# Designing a minibinder against a hydrogenase maturation protease

The target is a hydrogenase maturation protease from unclassified Actinomycetota, or possibly one domain of it.

Target sequence: MGDAVVVIGVGNPDRGDDGVGPEVLARLAGRVPGGVRLMRLAGADPAEIMEAWSGSAGAILVDATVSGVAPGTITRFDAVAGPLPAGVRLASTHVLGAETAVEMARALGRLPGRLVVYGVEGESFTAGSGLSPVVAAALPAAAERILEEVRGA

Starting binder sequence: GLKSKQQVIGDKVVIVLREKADSGDEDDDKIHIAVLDKKTRKFVNIYTSDKNGEVTYSDTSATWSKDGKTAVVPLN

Predicted complex (target, then binder):
Amino acid sequence: MGDAVVVIGVGNPDRGDDGVGPEVLARLAGRVPGGVRLMRLAGADPAEIMEAWSGSAGAILVDATVSGVAPGTITRFDAVAGPLPAGVRLASTHVLGAETAVEMARALGRLPGRLVVYGVEGESFTAGSGLSPVVAAALPAAAERILEEVRGA
Amino acid sequence: GLKSKQQVIGDKVVIVLREKADSGDEDDDKIHIAVLDKKTRKFVNIYTSDKNGEVTYSDTSATWSKDGKTAVVPLN
Repeated sequence: MGDAVVVIGVGNPDRGDDGVGPEVLARLAGRVPGGVRLMRLAGADPAEIMEAWSGSAGAILVDATVSGVAPGTITRFDAVAGPLPAGVRLASTHVLGAETAVEMARALGRLPGRLVVYGVEGESFTAGSGLSPVVAAALPAAAERILEEVRGA
Repeated sequence: GLKSKQQVIGDKVVIVLREKADSGDEDDDKIHIAVLDKKTRKFVNIYTSDKNGEVTYSDTSATWSKDGKTAVVPLN
């Protein structure tokens, strides 16, 4: 069973910087240790997110943030320790971002023992565009930070 | 497994999460209903059906059908 760590890339690659999650996962492919699973979710559906980490000791969510900091900024949140700060949203095509799924899981006692969110601040979420240059430039560093976390655990 | 549906109603989002029972009997499934304020993104209510289709509520007047499979959930 996959009871170690799952890295979940959340986002829609067809909506500009909402492609951060999948693109970081692509950079992790073939580079993670045994026992680490990579999963891509196009959206932030609470059932899908909770199913993705079910049975794992820990999870890392990778998503674009909307918080007002400089685009391309990489931020790590310990989501078991508490909710993301009030001014930070995870990008979503719906009203609800992945942080809502996290809070629903917390209320239901369904968080994994470790849950980390790596956010990359988005610049543009225009449909039909690729990643903005500033966000694309940040992704190698985001991937390396996640690799260090899963290797050094 | 888990399945969920969500619906925007006015300034609220209603999330229904069904937790499928291992028995395969739908009467054993757990149903969680969460009501979230769309603007603040904070939960107004979360409640869970108990066994036999009864729902344990916090500050709600939601009504379940006799078979425990549908609910009318107030949004105010």

All structures and binding effects described here are computed predictions, not measurements.

1. The first variant changes binder leucine 17 to glutamine. In the starting design, our initial incumbent, this leucine sits on strand 2 against target Ala47, Met50 and Met104. The mutation is predicted to be severely damaging, and no reliable bound arrangement emerges. A likely reason is that burying a polar amide among nonpolar side chains costs hydrogen bonds to water without replacing them.

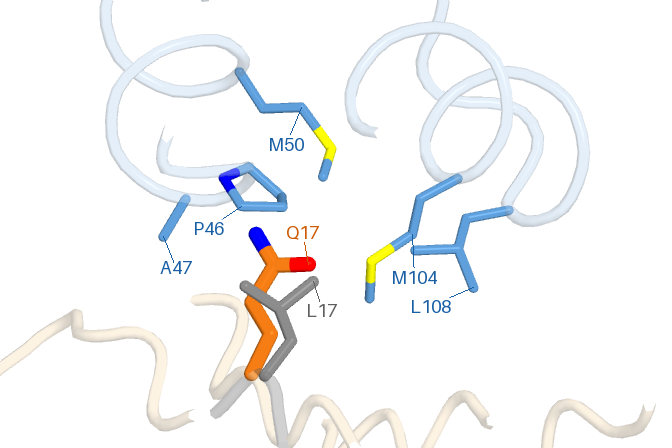
Leucine 17 to glutamine, with the old side chain gray, the new one orange, and target residues, including Ala47, Met50 and Met104, blue. Dashes in these pictures mark polar contacts in a single prediction; only those that persist from model to model count as bonds in the text.

2. Binder glutamate 19, which forms a salt bridge from strand 2 to target Arg110, changes to tyrosine. Predicted affinity is about the same, so the incumbent stays. The tyrosine lies against Arg110 and hydrogen-bonds to it, which may compensate for the missing charge pair. Elsewhere, binder Leu2 loses touch with target Ala47 and Met50.

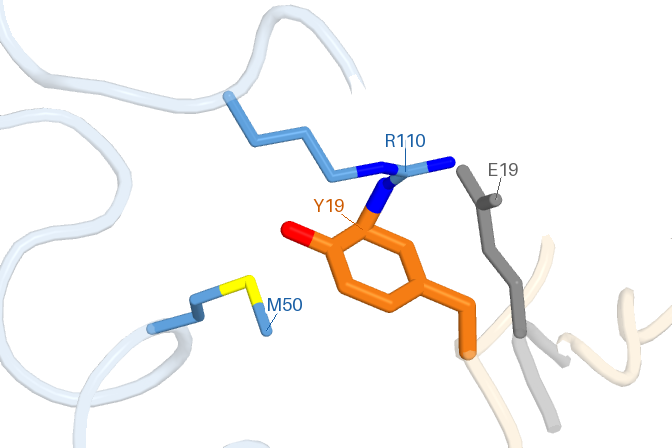
Glutamate 19 to tyrosine, with target Met50 and Arg110.

3. Two binder mutations come together: alanine 34 to asparagine and phenylalanine 43 to tyrosine. Ala34, on strand 3, touches target Met104, while Phe43 reaches from a loop to target Thr100, Glu103 and Met104. The pair is disfavored by the calculation, which cannot place this variant with confidence. Added polarity near Met104 is a plausible cause, although this variant cannot separate the mutations.

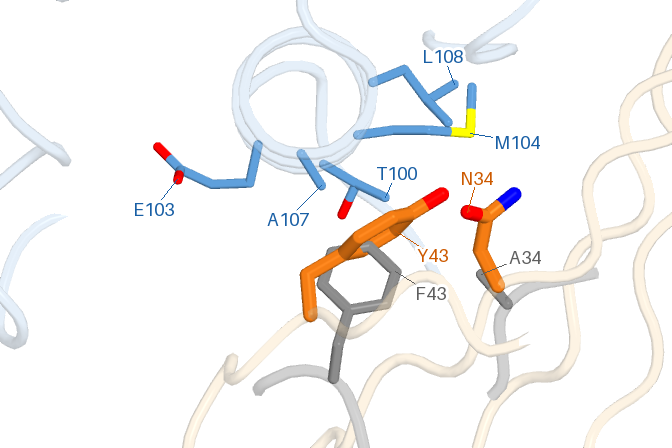
Alanine 34 to asparagine and phenylalanine 43 to tyrosine, near target Thr100, Glu103 and Met104.

4. Next comes lysine 69 to glutamate on binder strand 7, where the lysine has no lasting contact with the target. The mutation is expected to enhance affinity greatly, and this variant becomes the incumbent. Glu69 makes no lasting contact either, and binder Ala34 slips away from target Met104, so the contacts do not explain the gain. A longer-range effect of reversing the charge is possible.

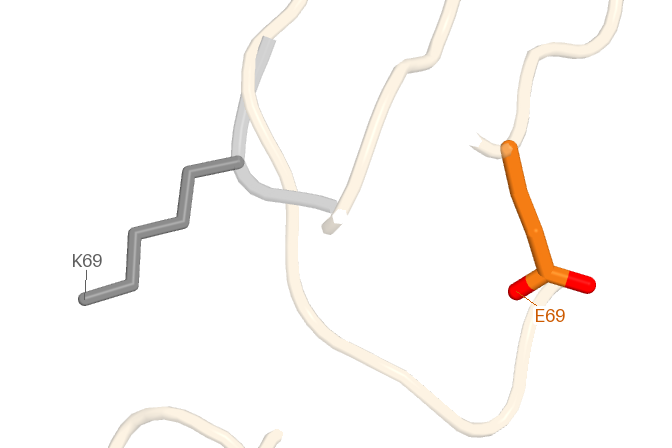
Lysine 69 to glutamate, with the old binder laid onto the new pose and no target residue near enough to draw.

5. This variant changes binder glutamate 19 to aspartate, arginine 41 to phenylalanine and phenylalanine 43 to tyrosine. Glu19 pairs with target Arg110, and Phe43 touches target Glu103 and Met104. Loop residue Arg41 forms a salt bridge to target Glu99 and a hydrogen bond to the Val88 backbone, but lies against the like-charged Arg89. The modelled interaction gets weaker. Asp19 keeps the salt bridge, Phe41 spreads over target Arg89, Leu96, Glu99, Thr100 and Glu103, and Tyr43 moves to target Ala107. Binder Leu2 and Ile15 lose contact with target Arg110 and Leu96, respectively, so accommodating the rings may disturb packing elsewhere.

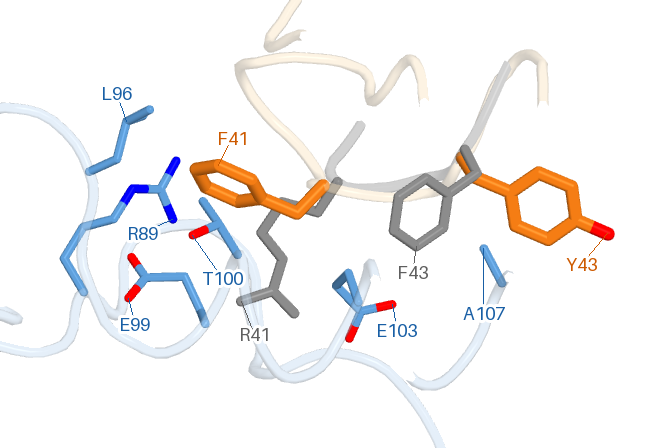
Arginine 41 to phenylalanine and phenylalanine 43 to tyrosine near target Arg89, Glu99 and Ala107, with the old binder laid onto the new pose.

6. On binder strand 1, lysine 3 changes to asparagine and glutamine 6 to phenylalanine. Lys3 only grazes target Ala47, and Gln6 rests on target Leu96. The pair is computed to be favorable, and both mutations are carried forward. Asn3 remains peripheral, whereas Phe6 covers target Val95 as well as Leu96. Binder Ser4 also settles against target Ala47 and hydrogen-bonds to its backbone. Better burial of the target's nonpolar loop is a reasonable explanation, though neither mutation is isolated.

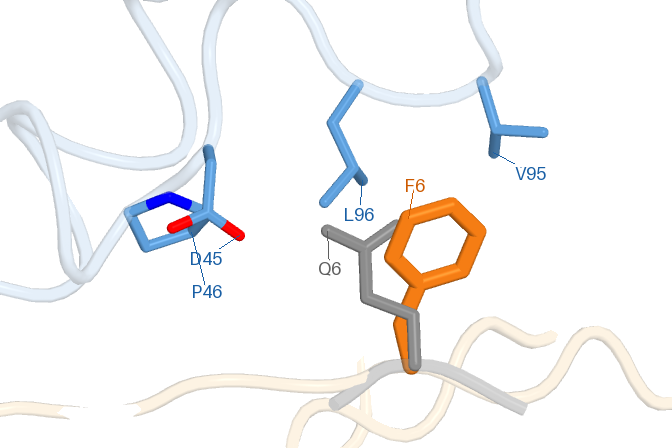
Glutamine 6 to phenylalanine, with target Asp45, Pro46, Val95 and Leu96.

7. Binder leucine 17, still nestled against target Ala47, Met50 and Met104, changes to methionine. This is predicted to be tolerated, with no clear gain, and leucine stays. Methionine reaches the same partners. Set beside the glutamine result, this suggests that the site accepts a flexible side chain of similar size if it is nonpolar.

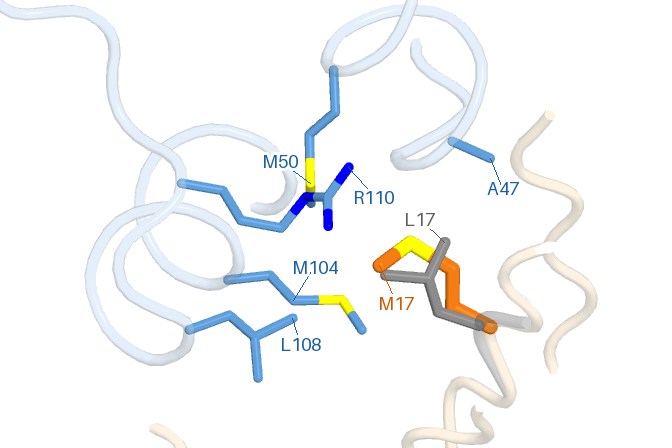
Leucine 17 to methionine, among target Ala47, Met50 and Met104.

8. Phenylalanine 43 to tyrosine now appears alone, at a binder position touching target Glu103 and Met104. Computed affinity hardly moves, and the incumbent is retained. Tyrosine keeps those contacts and adds a hydrogen bond to the target Thr100 backbone, which may only repay the cost of taking its hydroxyl out of water. Suspicion in variant 3 therefore shifts toward Asn34, although the surrounding sequence differs.

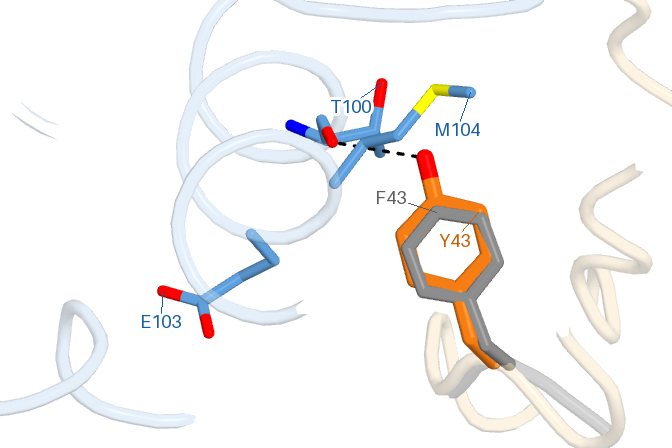
Phenylalanine 43 to tyrosine, beside target Thr100, Glu103 and Met104.

9. Binder glutamate 19 to proline is combined with alanine 34 to glutamine. Glu19 pairs with target Arg110, and Ala34 just brushes target Met104. The calculation strongly disfavors this variant and yields no dependable complex. Either mutation could be responsible: proline removes the charge and a backbone hydrogen-bond donor from a strand, while glutamine puts polar bulk beside a nonpolar surface.

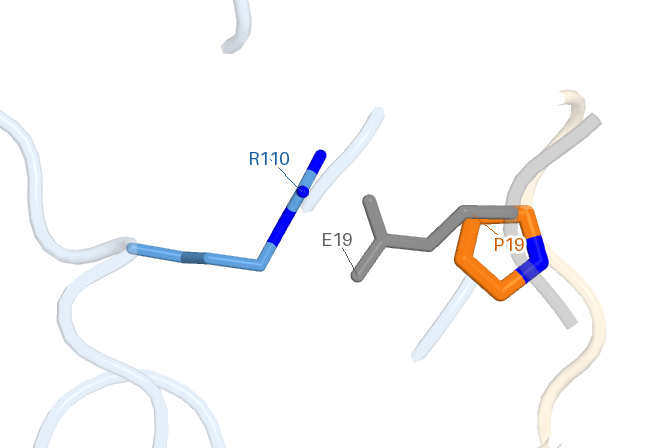
Glutamate 19 to proline near target Arg110, with the variant laid onto the earlier design's pose.

10. Here the binder mutations are leucine 36 to lysine, alanine 71 to valine and proline 74 to serine. Leu36, on strand 3, lightly touches target Leu96 and Thr100; the others sit on strand 7 without persistent target contacts. The combination is expected to reduce affinity. Lys36 hydrogen-bonds to Thr100, while Val71 and Ser74 remain off the interface. Partly burying a charge may cost more than that bond returns, but effects on the binder's fold are also possible.

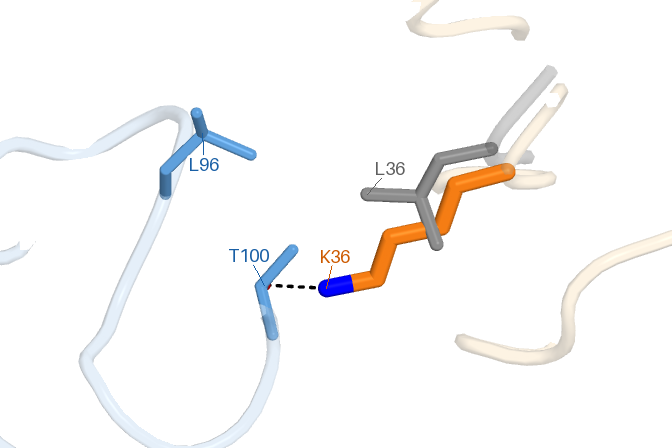
Leucine 36 to lysine, with target Leu96 and Thr100.

11. This variant changes binder arginine 41 to valine, phenylalanine 43 to methionine and tyrosine 47 to phenylalanine. Arg41 still bonds to target Glu99 and the Val88 backbone while abutting Arg89. Phe43 touches target Glu103 and Met104, and Tyr47, on strand 4, has no regular target partner. The set is predicted to be advantageous and enters the incumbent. Val41 fits against target Glu99, Thr100 and Glu103, Met43 meets target Ala107, and Phe47 stays out of contact. Binder Lys38 gains a backbone hydrogen bond to target Arg89, and binder Ile15 and Ala34 pick up target Pro46 and Met104, respectively. Closer packing and relief of charge repulsion may outweigh the lost salt bridge, but the credit belongs to the set.

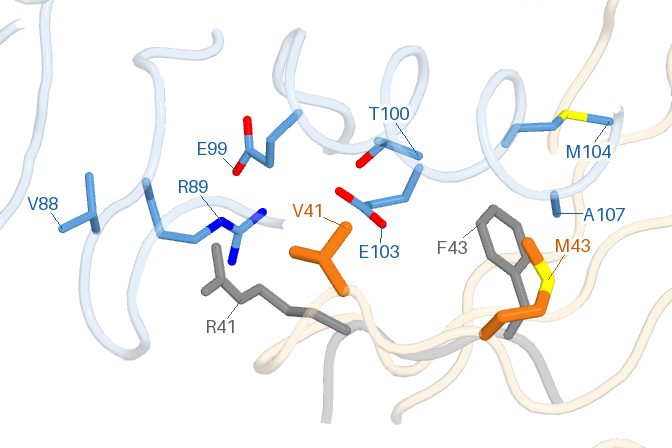
Arginine 41 to valine and phenylalanine 43 to methionine, near target Arg89, Glu99, Thr100, Glu103 and Ala107.

12. Binder leucine 2 changes to tyrosine, and threonine 48 to serine. Leu2, on strand 1, touches target Ala47 and Glu51, with a backbone hydrogen bond to the latter; Thr48, on strand 4, skims target Leu108. The modelled interaction is essentially unchanged, and neither mutation is kept. Tyr2 preserves the leucine's contacts and adds target Met50, while Ser48 remains marginal. A backbone bond, available to either residue, may be what matters at position 2.

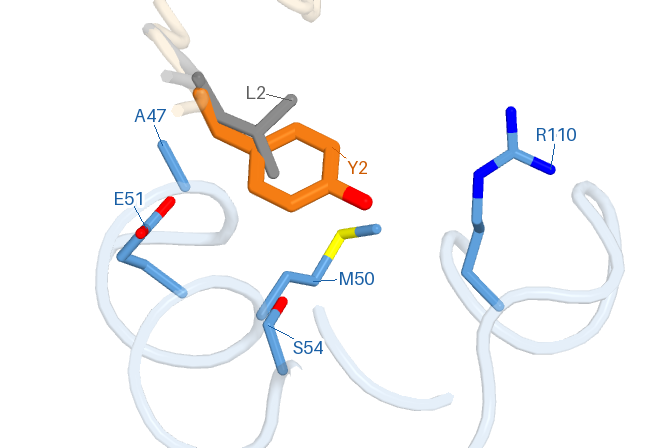
Leucine 2 to tyrosine, near target Ala47, Met50 and Glu51.

13. Binder asparagine 3, in only glancing contact with target Ala47, changes to isoleucine. The mutation is computed to be neutral, and asparagine remains. Isoleucine engages Ala47 no more closely, probably leaving its extra nonpolar surface with little to cover.

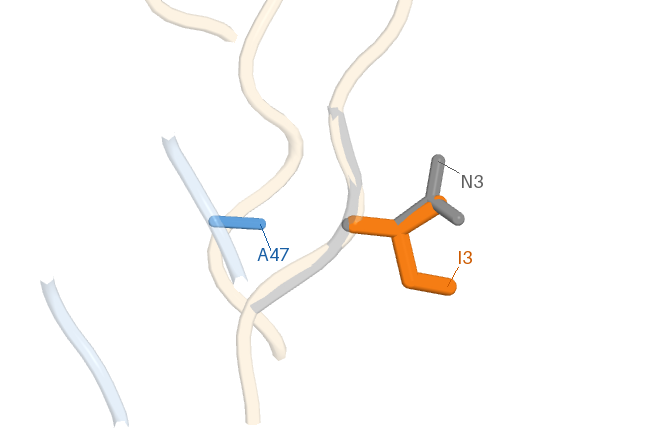
Asparagine 3 to isoleucine, with target Ala47.

14. Two binder residues trade identities: phenylalanine 6 to leucine and leucine 17 to phenylalanine. Phe6 covers target Val95 and Leu96, and Leu17 meets target Ala47, Met50 and Met104. The modelled interaction gets much weaker. Leu6 makes no sustained contact, while Phe17 keeps the old partners and adds target Leu108. Binder Ser4 loses its packing against target Ala47, and binder Lys38 its bond to target Arg89. Leucine may be too short at position 6, and the ring at 17 may wedge the surfaces apart.

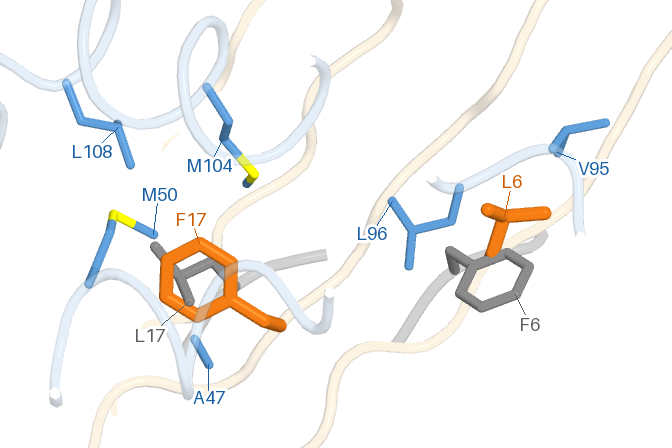
Phenylalanine 6 to leucine and leucine 17 to phenylalanine, near target Met50, Val95, Leu96 and Met104.

15. The next variant changes binder phenylalanine 6 to lysine, isoleucine 15 to valine and glutamate 19 to aspartate. Phe6 lies over target Val95 and Leu96, Ile15 on strand 2 touches target Pro46 and Met104, and Glu19 pairs with target Arg110. The result is computed to be unfavorable. Val15 and Asp19 keep their partners, whereas Lys6 turns to target Pro46 and hydrogen-bonds to the Leu96 backbone. Losing aromatic cover is a plausible cost, though the shortened side chains may contribute.

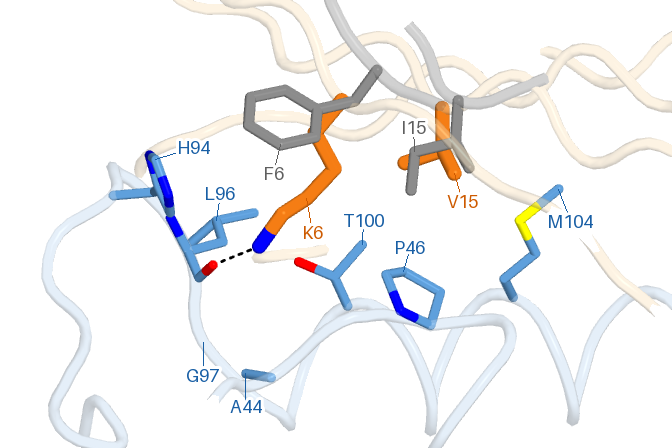
Phenylalanine 6 to lysine and isoleucine 15 to valine, near target Pro46, Leu96 and Met104.

16. Leucine 2 to tyrosine returns alone, where the binder touches target Ala47 and Glu51. It is predicted to be tolerated without benefit, so leucine stays. Tyrosine again retains the backbone bond to Glu51 and adds target Met50, while binder Lys30 comes near the like-charged target Arg110. As in variant 12, the extra contact seems to count for little.

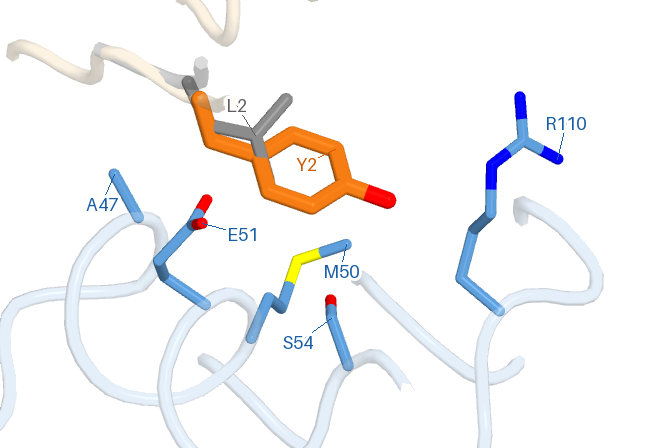
Leucine 2 to tyrosine, with target Ala47, Met50, Glu51 and Arg110.

17. Binder valine 41, seated against target Glu99, Thr100 and Glu103, changes to leucine. This conservative-looking mutation is expected to reduce affinity. Of those partners, leucine keeps only Glu99. Valine branches closer to the backbone, and its compact shape probably fits this helical surface better.

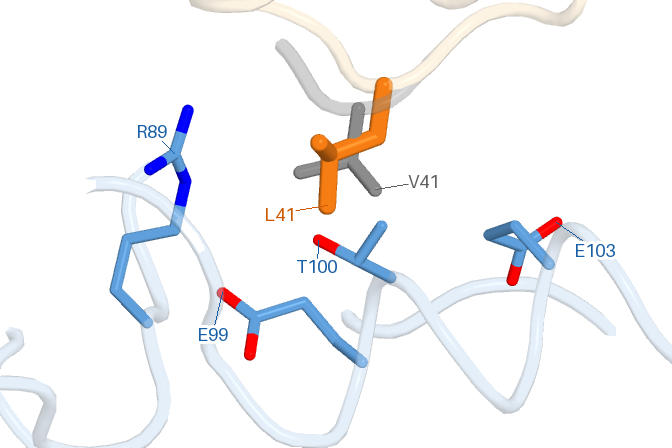
Valine 41 to leucine, with target Arg89, Glu99, Thr100 and Glu103.

18. Binder serine 4 to tyrosine accompanies valine 41 to lysine. Ser4, on strand 1, hydrogen-bonds to target Asp45 and the Ala47 backbone, while Val41 rests on target Glu99, Thr100 and Glu103. The pair is predicted to be highly damaging. Tyr4 leans on target Asp45 and Pro46 without the serine's hydrogen bonds, and Lys41 touches only Glu99, forming no salt bridge. Binder Ile15, Leu17 and Lys38 also lose contacts, suggesting that one or both larger side chains disturb the wider fit.

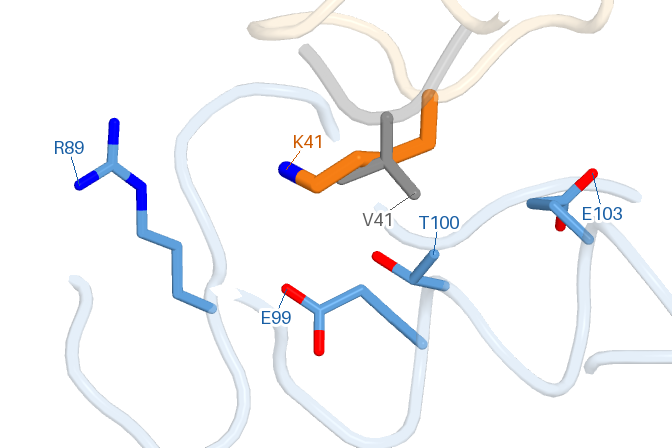
Valine 41 to lysine, with target Arg89, Glu99, Thr100 and Glu103.

19. Binder leucine 17 to phenylalanine is paired with glutamate 19 to aspartate. Leu17 contacts target Ala47, Met50 and Met104, and Glu19 bridges to target Arg110. The variant is heavily disfavored by the calculation. Phe17 again adds target Leu108 and Asp19 keeps the salt bridge, but binder Leu2 loses its hold on target Ala47 and Glu51, including the backbone bond. Together with variant 14, this suggests crowding at position 17, although aspartate may share the blame.

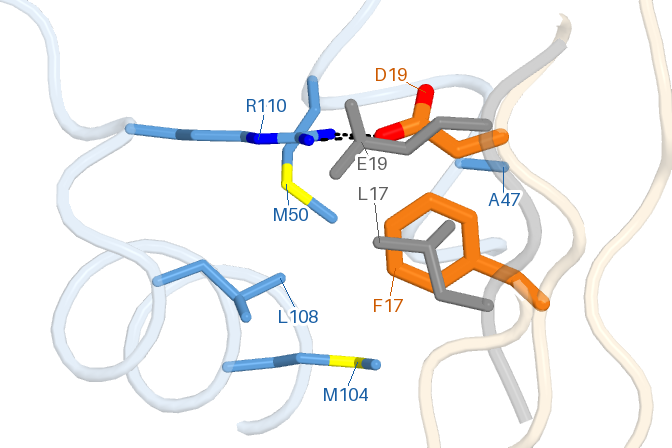
Leucine 17 to phenylalanine and glutamate 19 to aspartate, near target Met50, Met104, Leu108 and Arg110.

The best design overall is variant 11, which has a confidently modelled interface and is predicted to bind far better than the start. It carries lysine 3 to asparagine, glutamine 6 to phenylalanine, arginine 41 to valine, phenylalanine 43 to methionine, tyrosine 47 to phenylalanine and lysine 69 to glutamate.

Final binder sequence: GLNSKFQVIGDKVVIVLREKADSGDEDDDKIHIAVLDKKTVKMVNIFTSDKNGEVTYSDTSATWSKDGETAVVPLN

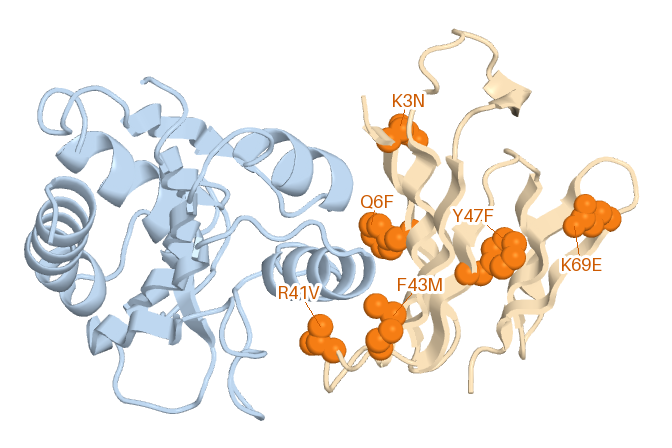
The whole final complex, with the target pale blue, the binder pale orange, and side chains that differ from the start as orange spheres.

The predictions favor a binder that covers this target's nonpolar patches with side chains of matching size. Binder position 17 suits leucine or methionine against target Ala47, Met50 and Met104, supported by binder Ile15 and Ala34. The favored combinations place phenylalanine at position 6 over target Val95 and Leu96, and compact valine at 41 against target Glu99, Thr100 and Glu103, with binder Met43 reaching target Ala107.

Around this core, the predictions favor retaining a small hydrogen-bonding residue at binder position 4, backbone bonds to target Glu51 and Arg89, and a partner for target Arg110 at position 19, where glutamate and tyrosine fare alike. Glutamate at binder position 69 is strongly preferred to lysine despite lying off the interface, while positions 2 and 3 allow some variety.

The calculations argue against glutamine at binder position 17 and leucine at 41. Less directly, because the mutations come in combinations, they discourage a ring at 17, bulk at 4, larger polar residues at 34, lysine at 36 or 41, proline or aspartate at 19, and removal of the ring at 6. An added contact is not enough to improve predicted binding, especially when it comes with losses elsewhere in the interface.